Fitting a minibinder to a helical face of lysozyme

The site on this lysozyme posed a problem of mixed chemistry. Its helices offered small residues and exposed nonpolar side chains, interspersed with positively charged lysines. A partner had to fit the nonpolar surface while accommodating charges that are costly to strip of water.

The lysozyme sequence was: MIKESLLAFIIGLEGFSSCAYLDVSQYSNGFGTKAANRWECISKTEAKSRMVKHLQEDSKHVLSLHPHATQNEHDALVSFCYNAGREGCAKTVKLVAQGKKDAAAWVMKNKINKGTKAEAGHRKRRTLEIALLNKKEEKKNFTCIYQEYS

The starting minibinder, 91 residues long, was: MPPPSEVERLGADAFILFFAGELTYDEYERLMDRLERIAEREGRRVSDAFEAQRAFARADRDGRLDDDLKREAAAAVSPEQRRALLRLLRE

Predicted structure:
């Protein structure tokens, strides 16, 4: 369900912090999950465990609203839900399920914490997520797929 | 969180240009290799985000988008950062 490429995409967007930092409205650490308190420090192993658990819940949420999502649609929406929250991403997921990717992208562009120090970074993140959402399905080389499973 | 280093900023912007199709995979990889060498000479390692984006690019080398999304993605990278990456690509 959660592919290694999605993990790489999320880690690339979130980065790593062992110890908690103030992240808009909560303390976060690891790869962008909620810290237990403002002093918590965690290992990369624990951070990955928290990230995967959160992504599994986000994937269930995405698939409950868009059961026939392509892999690119699923991964882009899961990344967006991971950052924007499951309530915050529900409208976008439903729009994609209806085939309304332009409307979905417009909603995503407005979820950038406008007017804060985080705006520029969120804008770049949404750009990458929208690009992934609209990416054509990659032509799969049978040899490459076989090596991945070997 | 401390602000990202110059290497981290350039690496993130290189990934955006790659994903937008402005950089080929080979150009992107040369930039990331050179950025990694810069960090090493300063006695530092590249971040987890840097390594993860590089791994993603290796798994998905096409980076093809439609023209509207290419323009929007490329606009997220400032002209100064774009020029810095191009200079670094040429040495």
């Amino acid at each position: 369900m959660i592919k290694e490429s999605l993990l790489a995409f999320i880690i690339g967007l979130e980065g790593f912090s062992s110890c908690a930092y103030l992240d808009v409205s909560q303390y976060s650490n690891g790869f962008g999950t909620k810290a237990a308190n403002r002093w918590e420090c965690i290992s990369k192993t624990e951070a990955k465990s928290r990230m995967v658990k959160h992504l599994q819940e986000d994937s269930k949420h995405v698939l409950s609203l868009h059961p026939h999502a392509t892999q690119n649609e699923h991964d882009a929406l899961v990344s967006f839900c991971y950052n924007a929250g499951r309530e915050g991403c529900a409208k976008t997921v439903k729009l994609v399920a209806q085939g309304k990717k332009d409307a979905a992208a417009w909603v995503m562009k407005n979820k950038i914490n406008k007017g804060t120090k985080a705006e520029a970074g969120h804008r770049k993140r949404r750009t990458l997520e929208i690009a992934l959402l609209n990416k054509k399905e990659e032509k799969k080389n049978f040899t490459c797929i076989y090596q991945e499973y070997s | 969180m401390p602000p990202p280093s110059e290497v981290e900023r350039l690496g993130a912007d290189a990934f955006i240009l790659f994903f937008a199709g402005e950089l080929t995979y080979d150009e992107y990889e040369r930039l990331m290799d050179r950025l990694e060498r810069i960090a090493e000479r300063e006695g530092r390692r590249v971040s987890d985000a840097f390594e993860a984006q590089r791994a993603f690019a290796r798994a998905d080398r096409d980076g093809r988008l439609d023209d509207d999304l290419k323009r929007e993605a490329a606009a997220a990278v400032s002209p100064e950062q774009r020029r810095a990456l191009l200079r670094l690509l040429r040495e």

Every structure, gain, loss and tie described here was a computational estimate rather than a measurement. Each mutant was built on the baseline, the best design up to that point, and compared with it. Mutated residues always belonged to the binder, and the residues they touched to lysozyme.

The first mutation was Phe56 to Leu, in the binder's third helix, where the ring lay against lysozyme's Ser5 and Phe9. Predicted affinity fell steeply, and the mutant could not be placed on the target with confidence. Leucine is also nonpolar, so the broad, flat shape of the ring probably mattered.

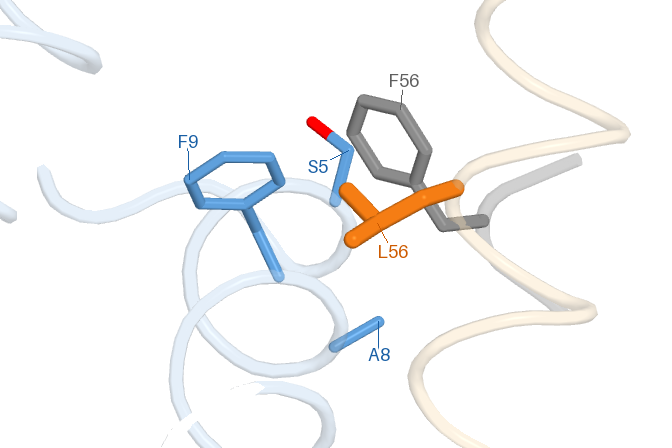
Phe56 to Leu, overlaid on the baseline pose near Ser5, Ala8 and Phe9, with the old side chain gray, the new one orange and lysozyme residues blue. Dashes in these pictures mark polar contacts in a single prediction; the text follows the consensus of the predictions, so the two can differ.

Asp48 to Leu, in the same helix, replaced a residue that rested on Phe16 and formed a salt bridge with Lys44. This mutant scored far below the baseline and had no reliable binding geometry. Leucine might have suited the aromatic neighbor, but it could not pair with the lysine's charge.

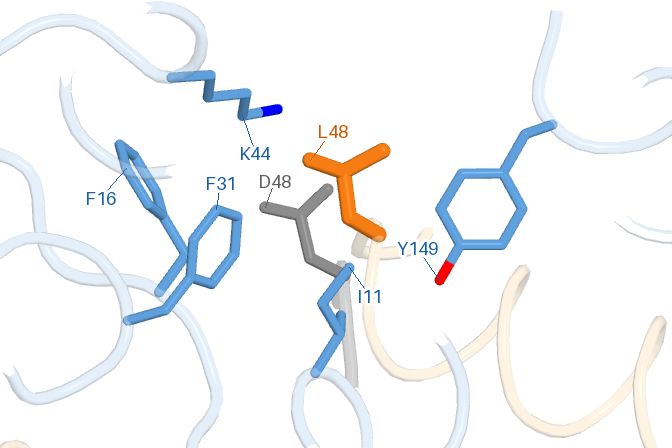
Asp48 to Leu, with lysozyme's Ile11, Phe16 and Lys44.

Next door, Ala49 to Gly removed a methyl group that sat against Gly12. The result was a large fall in predicted affinity and an uncertain pose. The methyl may have filled the space over the target's glycine, and a new glycine could also have loosened the binder's helix.

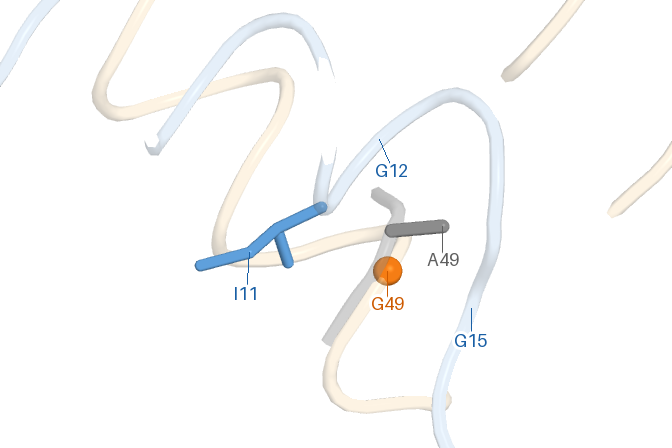
Ala49 to Gly, with lysozyme's Ile11, Gly12 and Gly15.

In the fourth helix, Leu69 to Ser shortened a side chain that leaned on Asn134. The mutant scored above the starting design and became the baseline. Serine only grazed Asn134, so the contacts did not explain the gain, although a small polar group may have been a better neighbor for the amide.

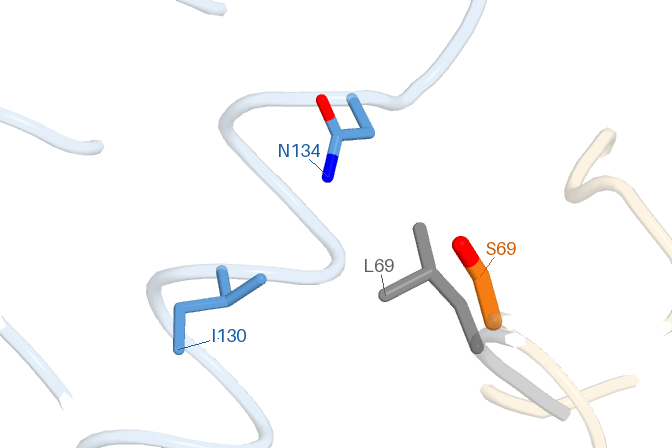
Leu69 to Ser, with lysozyme's Ile130 and Asn134.

Glu72 to Arg, one turn along, reversed the charge of a residue paired with Lys109. Predicted affinity fell. Arginine merely brushed Thr127, Ile130 and Asn134, apparently a poor exchange for a salt bridge.

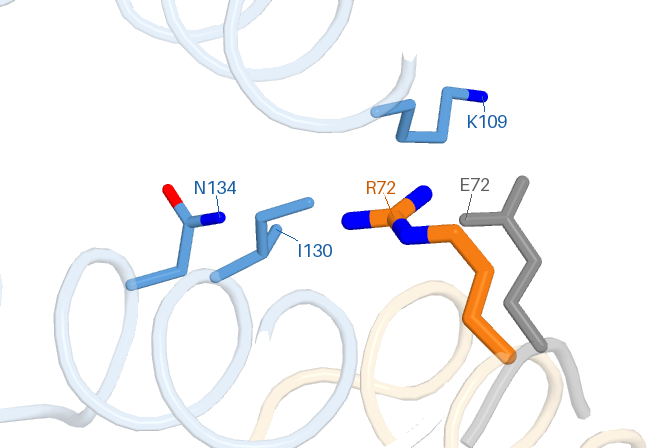
Glu72 to Arg, with lysozyme's Lys109, Ile130 and Asn134.

Gln53 to Arg altered a third-helix residue that lay on Gly12 and hydrogen-bonded to its backbone. The mutant scored level with the baseline and was not kept. Arginine made both of the same contacts, suggesting that either long hydrogen-bond donor could serve.

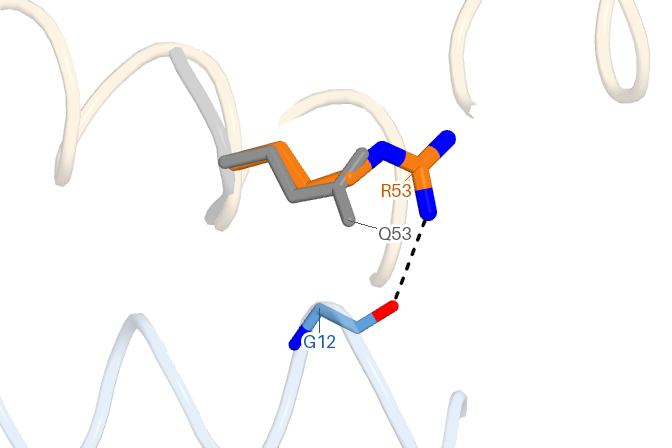
Gln53 to Arg, with lysozyme's Gly12.

Phe56 to Gln put an amide in place of the ring that met Ser5 and Phe9. Predicted affinity dropped sharply, and no dependable pose emerged. Like leucine, glutamine presumably could not reproduce the ring's fit against Phe9.

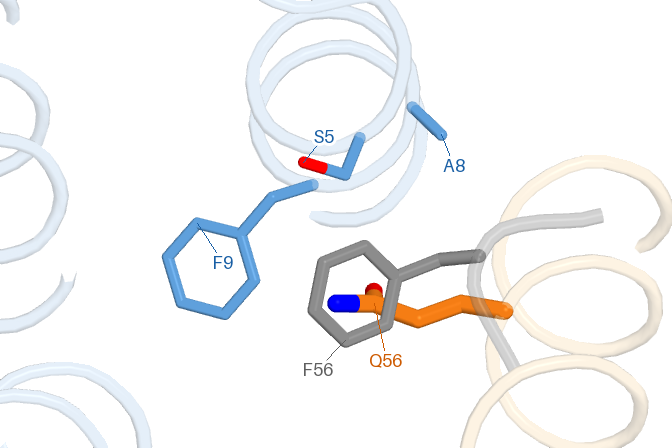
Phe56 to Gln, with lysozyme's Ser5, Ala8 and Phe9.

Phe56 to Thr offered Ser5 and Phe9 a short, branched side chain instead. It scored far below the baseline, with its placement unresolved. Nonpolar and polar replacements had now fared alike, pointing to a need for the ring's size or aromatic character.

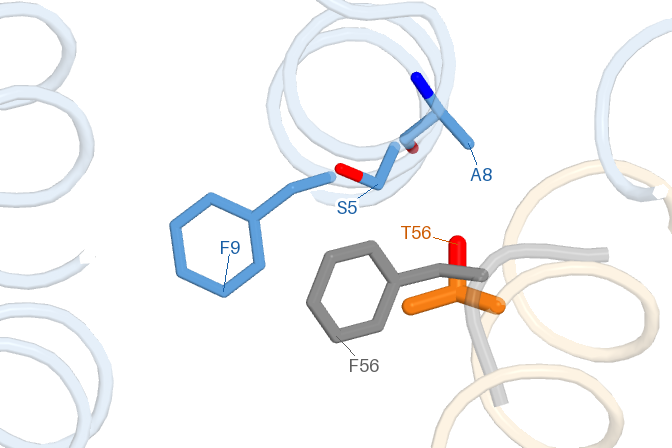
Phe56 to Thr, with lysozyme's Ser5, Ala8 and Phe9.

In the first helix, Phe19 to Asp replaced a ring that covered Leu128, Ala131 and Leu132. A steep loss of predicted affinity followed, along with loss of a trustworthy pose. A carboxylate beside this nonpolar patch would probably have given up water without compensation.

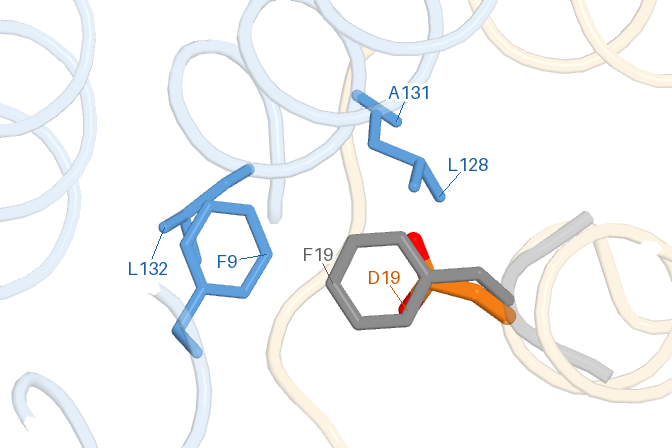
Phe19 to Asp, overlaid on the baseline pose near lysozyme's Phe9, Leu128, Ala131 and Leu132.

Phe15 to Trp enlarged a first-helix ring that touched Leu128. Predicted affinity was essentially unchanged, and phenylalanine stayed. Tryptophan reached Phe9, Gly12 and Leu13 as well as Leu128, so there was evidently room, but the wider contact brought no clear benefit.

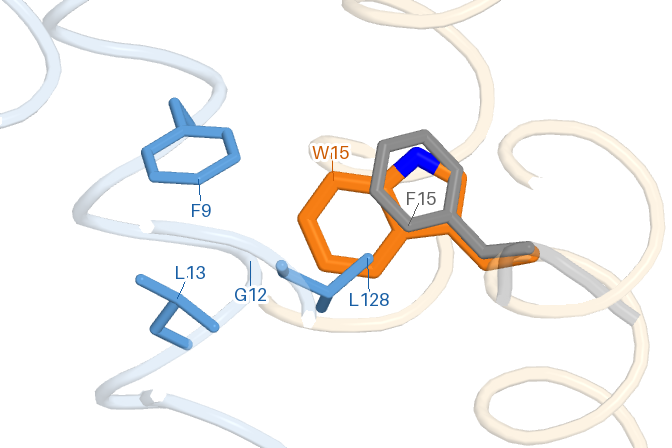
Phe15 to Trp, with lysozyme's Phe9, Gly12, Leu13 and Leu128.

The neighboring mutation, Ile16 to Gln, changed a side chain nestled against Lys124 and Leu128. The mutant scored well below the baseline, a large loss. Glutamine kept Leu128 and hydrogen-bonded to Thr127, while the binder's Ser69 and Ala76 settled against Ala131 and Lys124, respectively. These additions apparently could not replace isoleucine's nonpolar fit along Lys124.

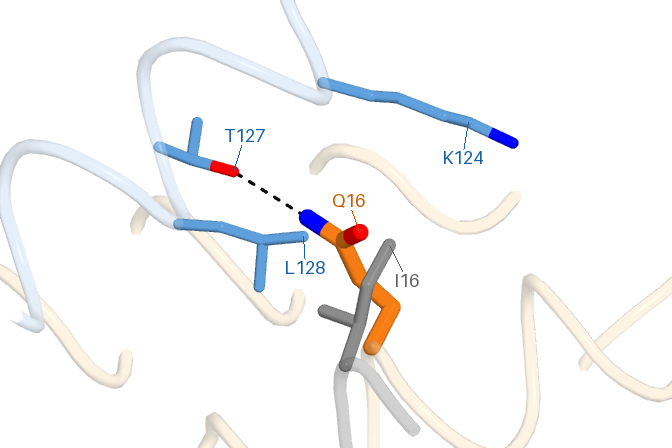
Ile16 to Gln, with lysozyme's Lys124, Thr127 and Leu128.

Asp60 to Phe, in a binder loop, removed the salt-bridge partner of Lys135. Predicted affinity went down. The ring lay against Leu132 and Lys135, but this contact seemed to be worth less than the charge pair.

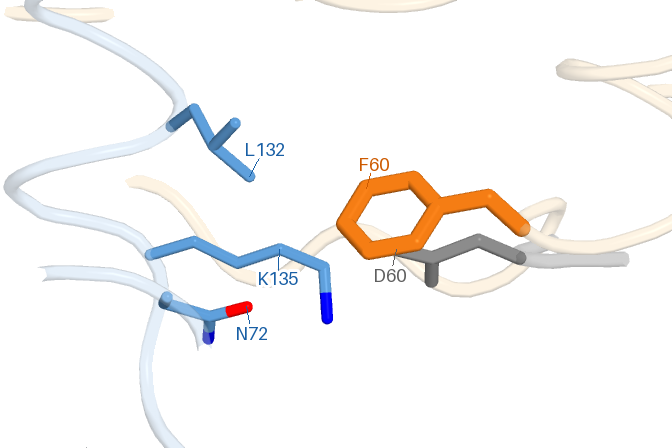
Asp60 to Phe, with lysozyme's Asn72, Leu132 and Lys135.

Ala52 to Gln lengthened a third-helix residue tucked against Ala8 and Ile11. The mutant scored far below the baseline, and its position on lysozyme was uncertain. The helices probably approached too closely here to admit a longer, polar side chain.

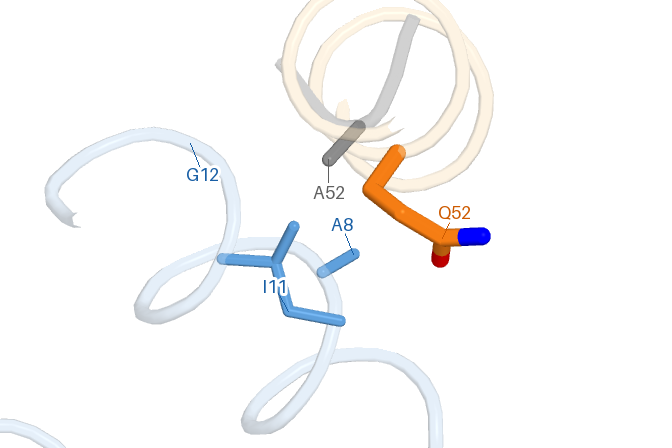
Ala52 to Gln, with lysozyme's Ala8, Ile11 and Gly12.

Asp13 to Met, in the first helix, took away the carboxylate paired with Lys124. Predicted affinity plunged, and no convincing complex was obtained. Methionine could not offset the lysine's charge, suggesting that this salt bridge helped to anchor the binder.

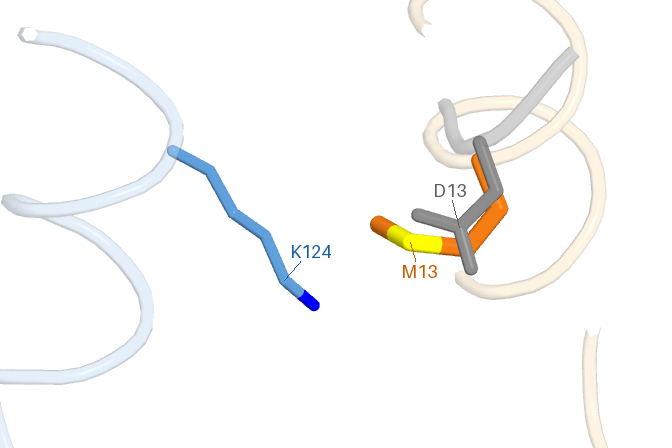
Asp13 to Met, with lysozyme's Lys124.

Ala76 to Leu extended a fourth-helix residue that scarcely reached Lys124 and Thr127. Predicted affinity rose, and this mutant, which retained Ser69, became the baseline. Leucine packed against both residues, probably filling spare space beside the lysine's hydrocarbon stem. The interface also shifted: the binder's Arg64 gained a backbone-to-backbone hydrogen bond with Lys136, and its Ser69 met Ala131. Meanwhile, its Phe15 and Ile16 lost contact with Leu128, and its Gln53 lost the hydrogen bond to Gly12.

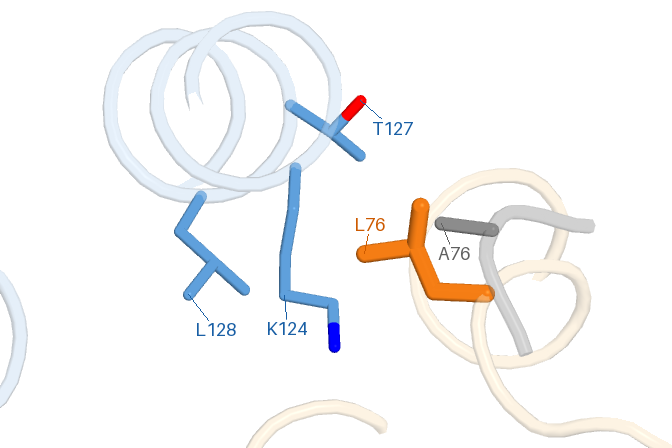
Ala76 to Leu, with lysozyme's Lys124, Thr127 and Leu128.

Phe19 to Gln replaced the ring that now rested on Leu128 and Ala131. The mutant scored about even with the baseline and was not adopted. Glutamine made only a glancing contact with Lys135, and the backbone bond from the binder's Arg64 disappeared. The ring thus seemed dispensable here. Aspartate's earlier penalty may have come from its charge, though Leu76 could also have made this baseline more tolerant.

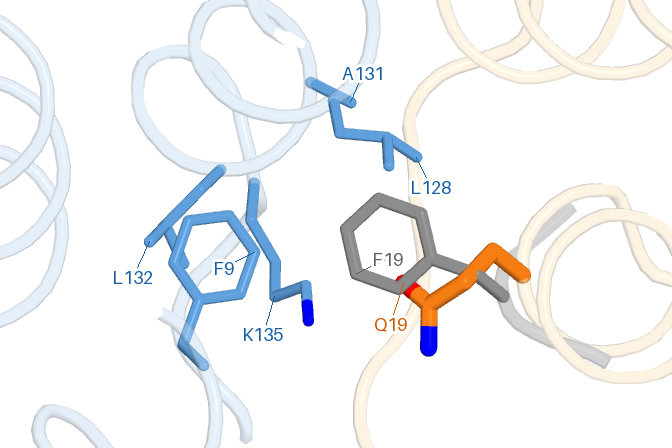
Phe19 to Gln, with lysozyme's Phe9, Leu128, Ala131, Leu132 and Lys135.

Ile16 to His placed an imidazole where isoleucine still lay along Lys124. Predicted affinity fell a long way. Histidine touched Leu128 instead. Both polar replacements at this position had given up the Lys124 contact, which suggested that the lysine's stem needed an aliphatic partner.

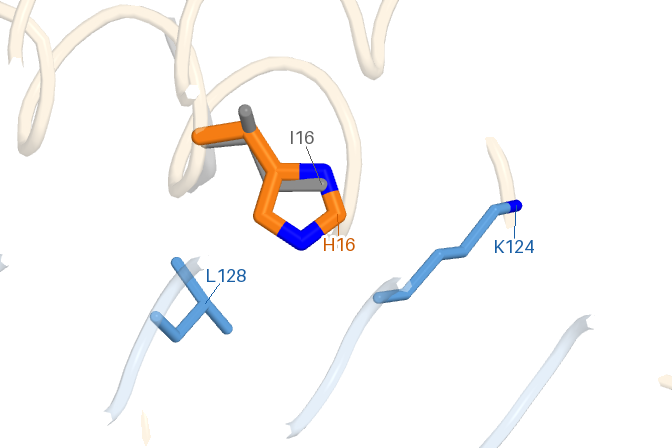
Ile16 to His, with lysozyme's Lys124 and Leu128.

The best design carried two mutations, Leu69 to Ser and Ala76 to Leu. It scored far above the starting design, and its interface was predicted with confidence.

Its sequence was: MPPPSEVERLGADAFILFFAGELTYDEYERLMDRLERIAEREGRRVSDAFEAQRAFARADRDGRLDDDSKREAAALVSPEQRRALLRLLRE

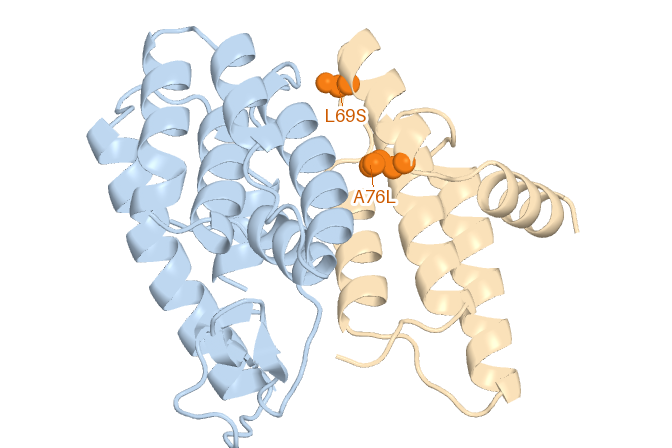
The final complex, with lysozyme pale blue, the binder pale orange and the side chains that differ from the start as orange spheres.

Taken together, the predictions favored a closely fitted third helix, with phenylalanine at binder position 56 against lysozyme's Phe9 and alanines at 49 and 52 facing Gly12, Ala8 and Ile11. They also favored acidic residues at binder positions 13, 48, 60 and 72, opposite Lys124, Lys44, Lys135 and Lys109. Replacing the first two cost most, although the Asp13 salt bridge was not seen in the final model. Aliphatic side chains at binder positions 16 and 76 suited the stem of Lys124, and serine was preferred to leucine at 69.

The binder had some latitude for tryptophan at 15, arginine at 53 and, with Leu76 present, glutamine at 19. The changes to avoid, by these predictions, were losing the ring at 56, removing or reversing the acidic charges, and introducing polarity at 16, aspartate at 19, glycine at 49 or a long side chain at 52.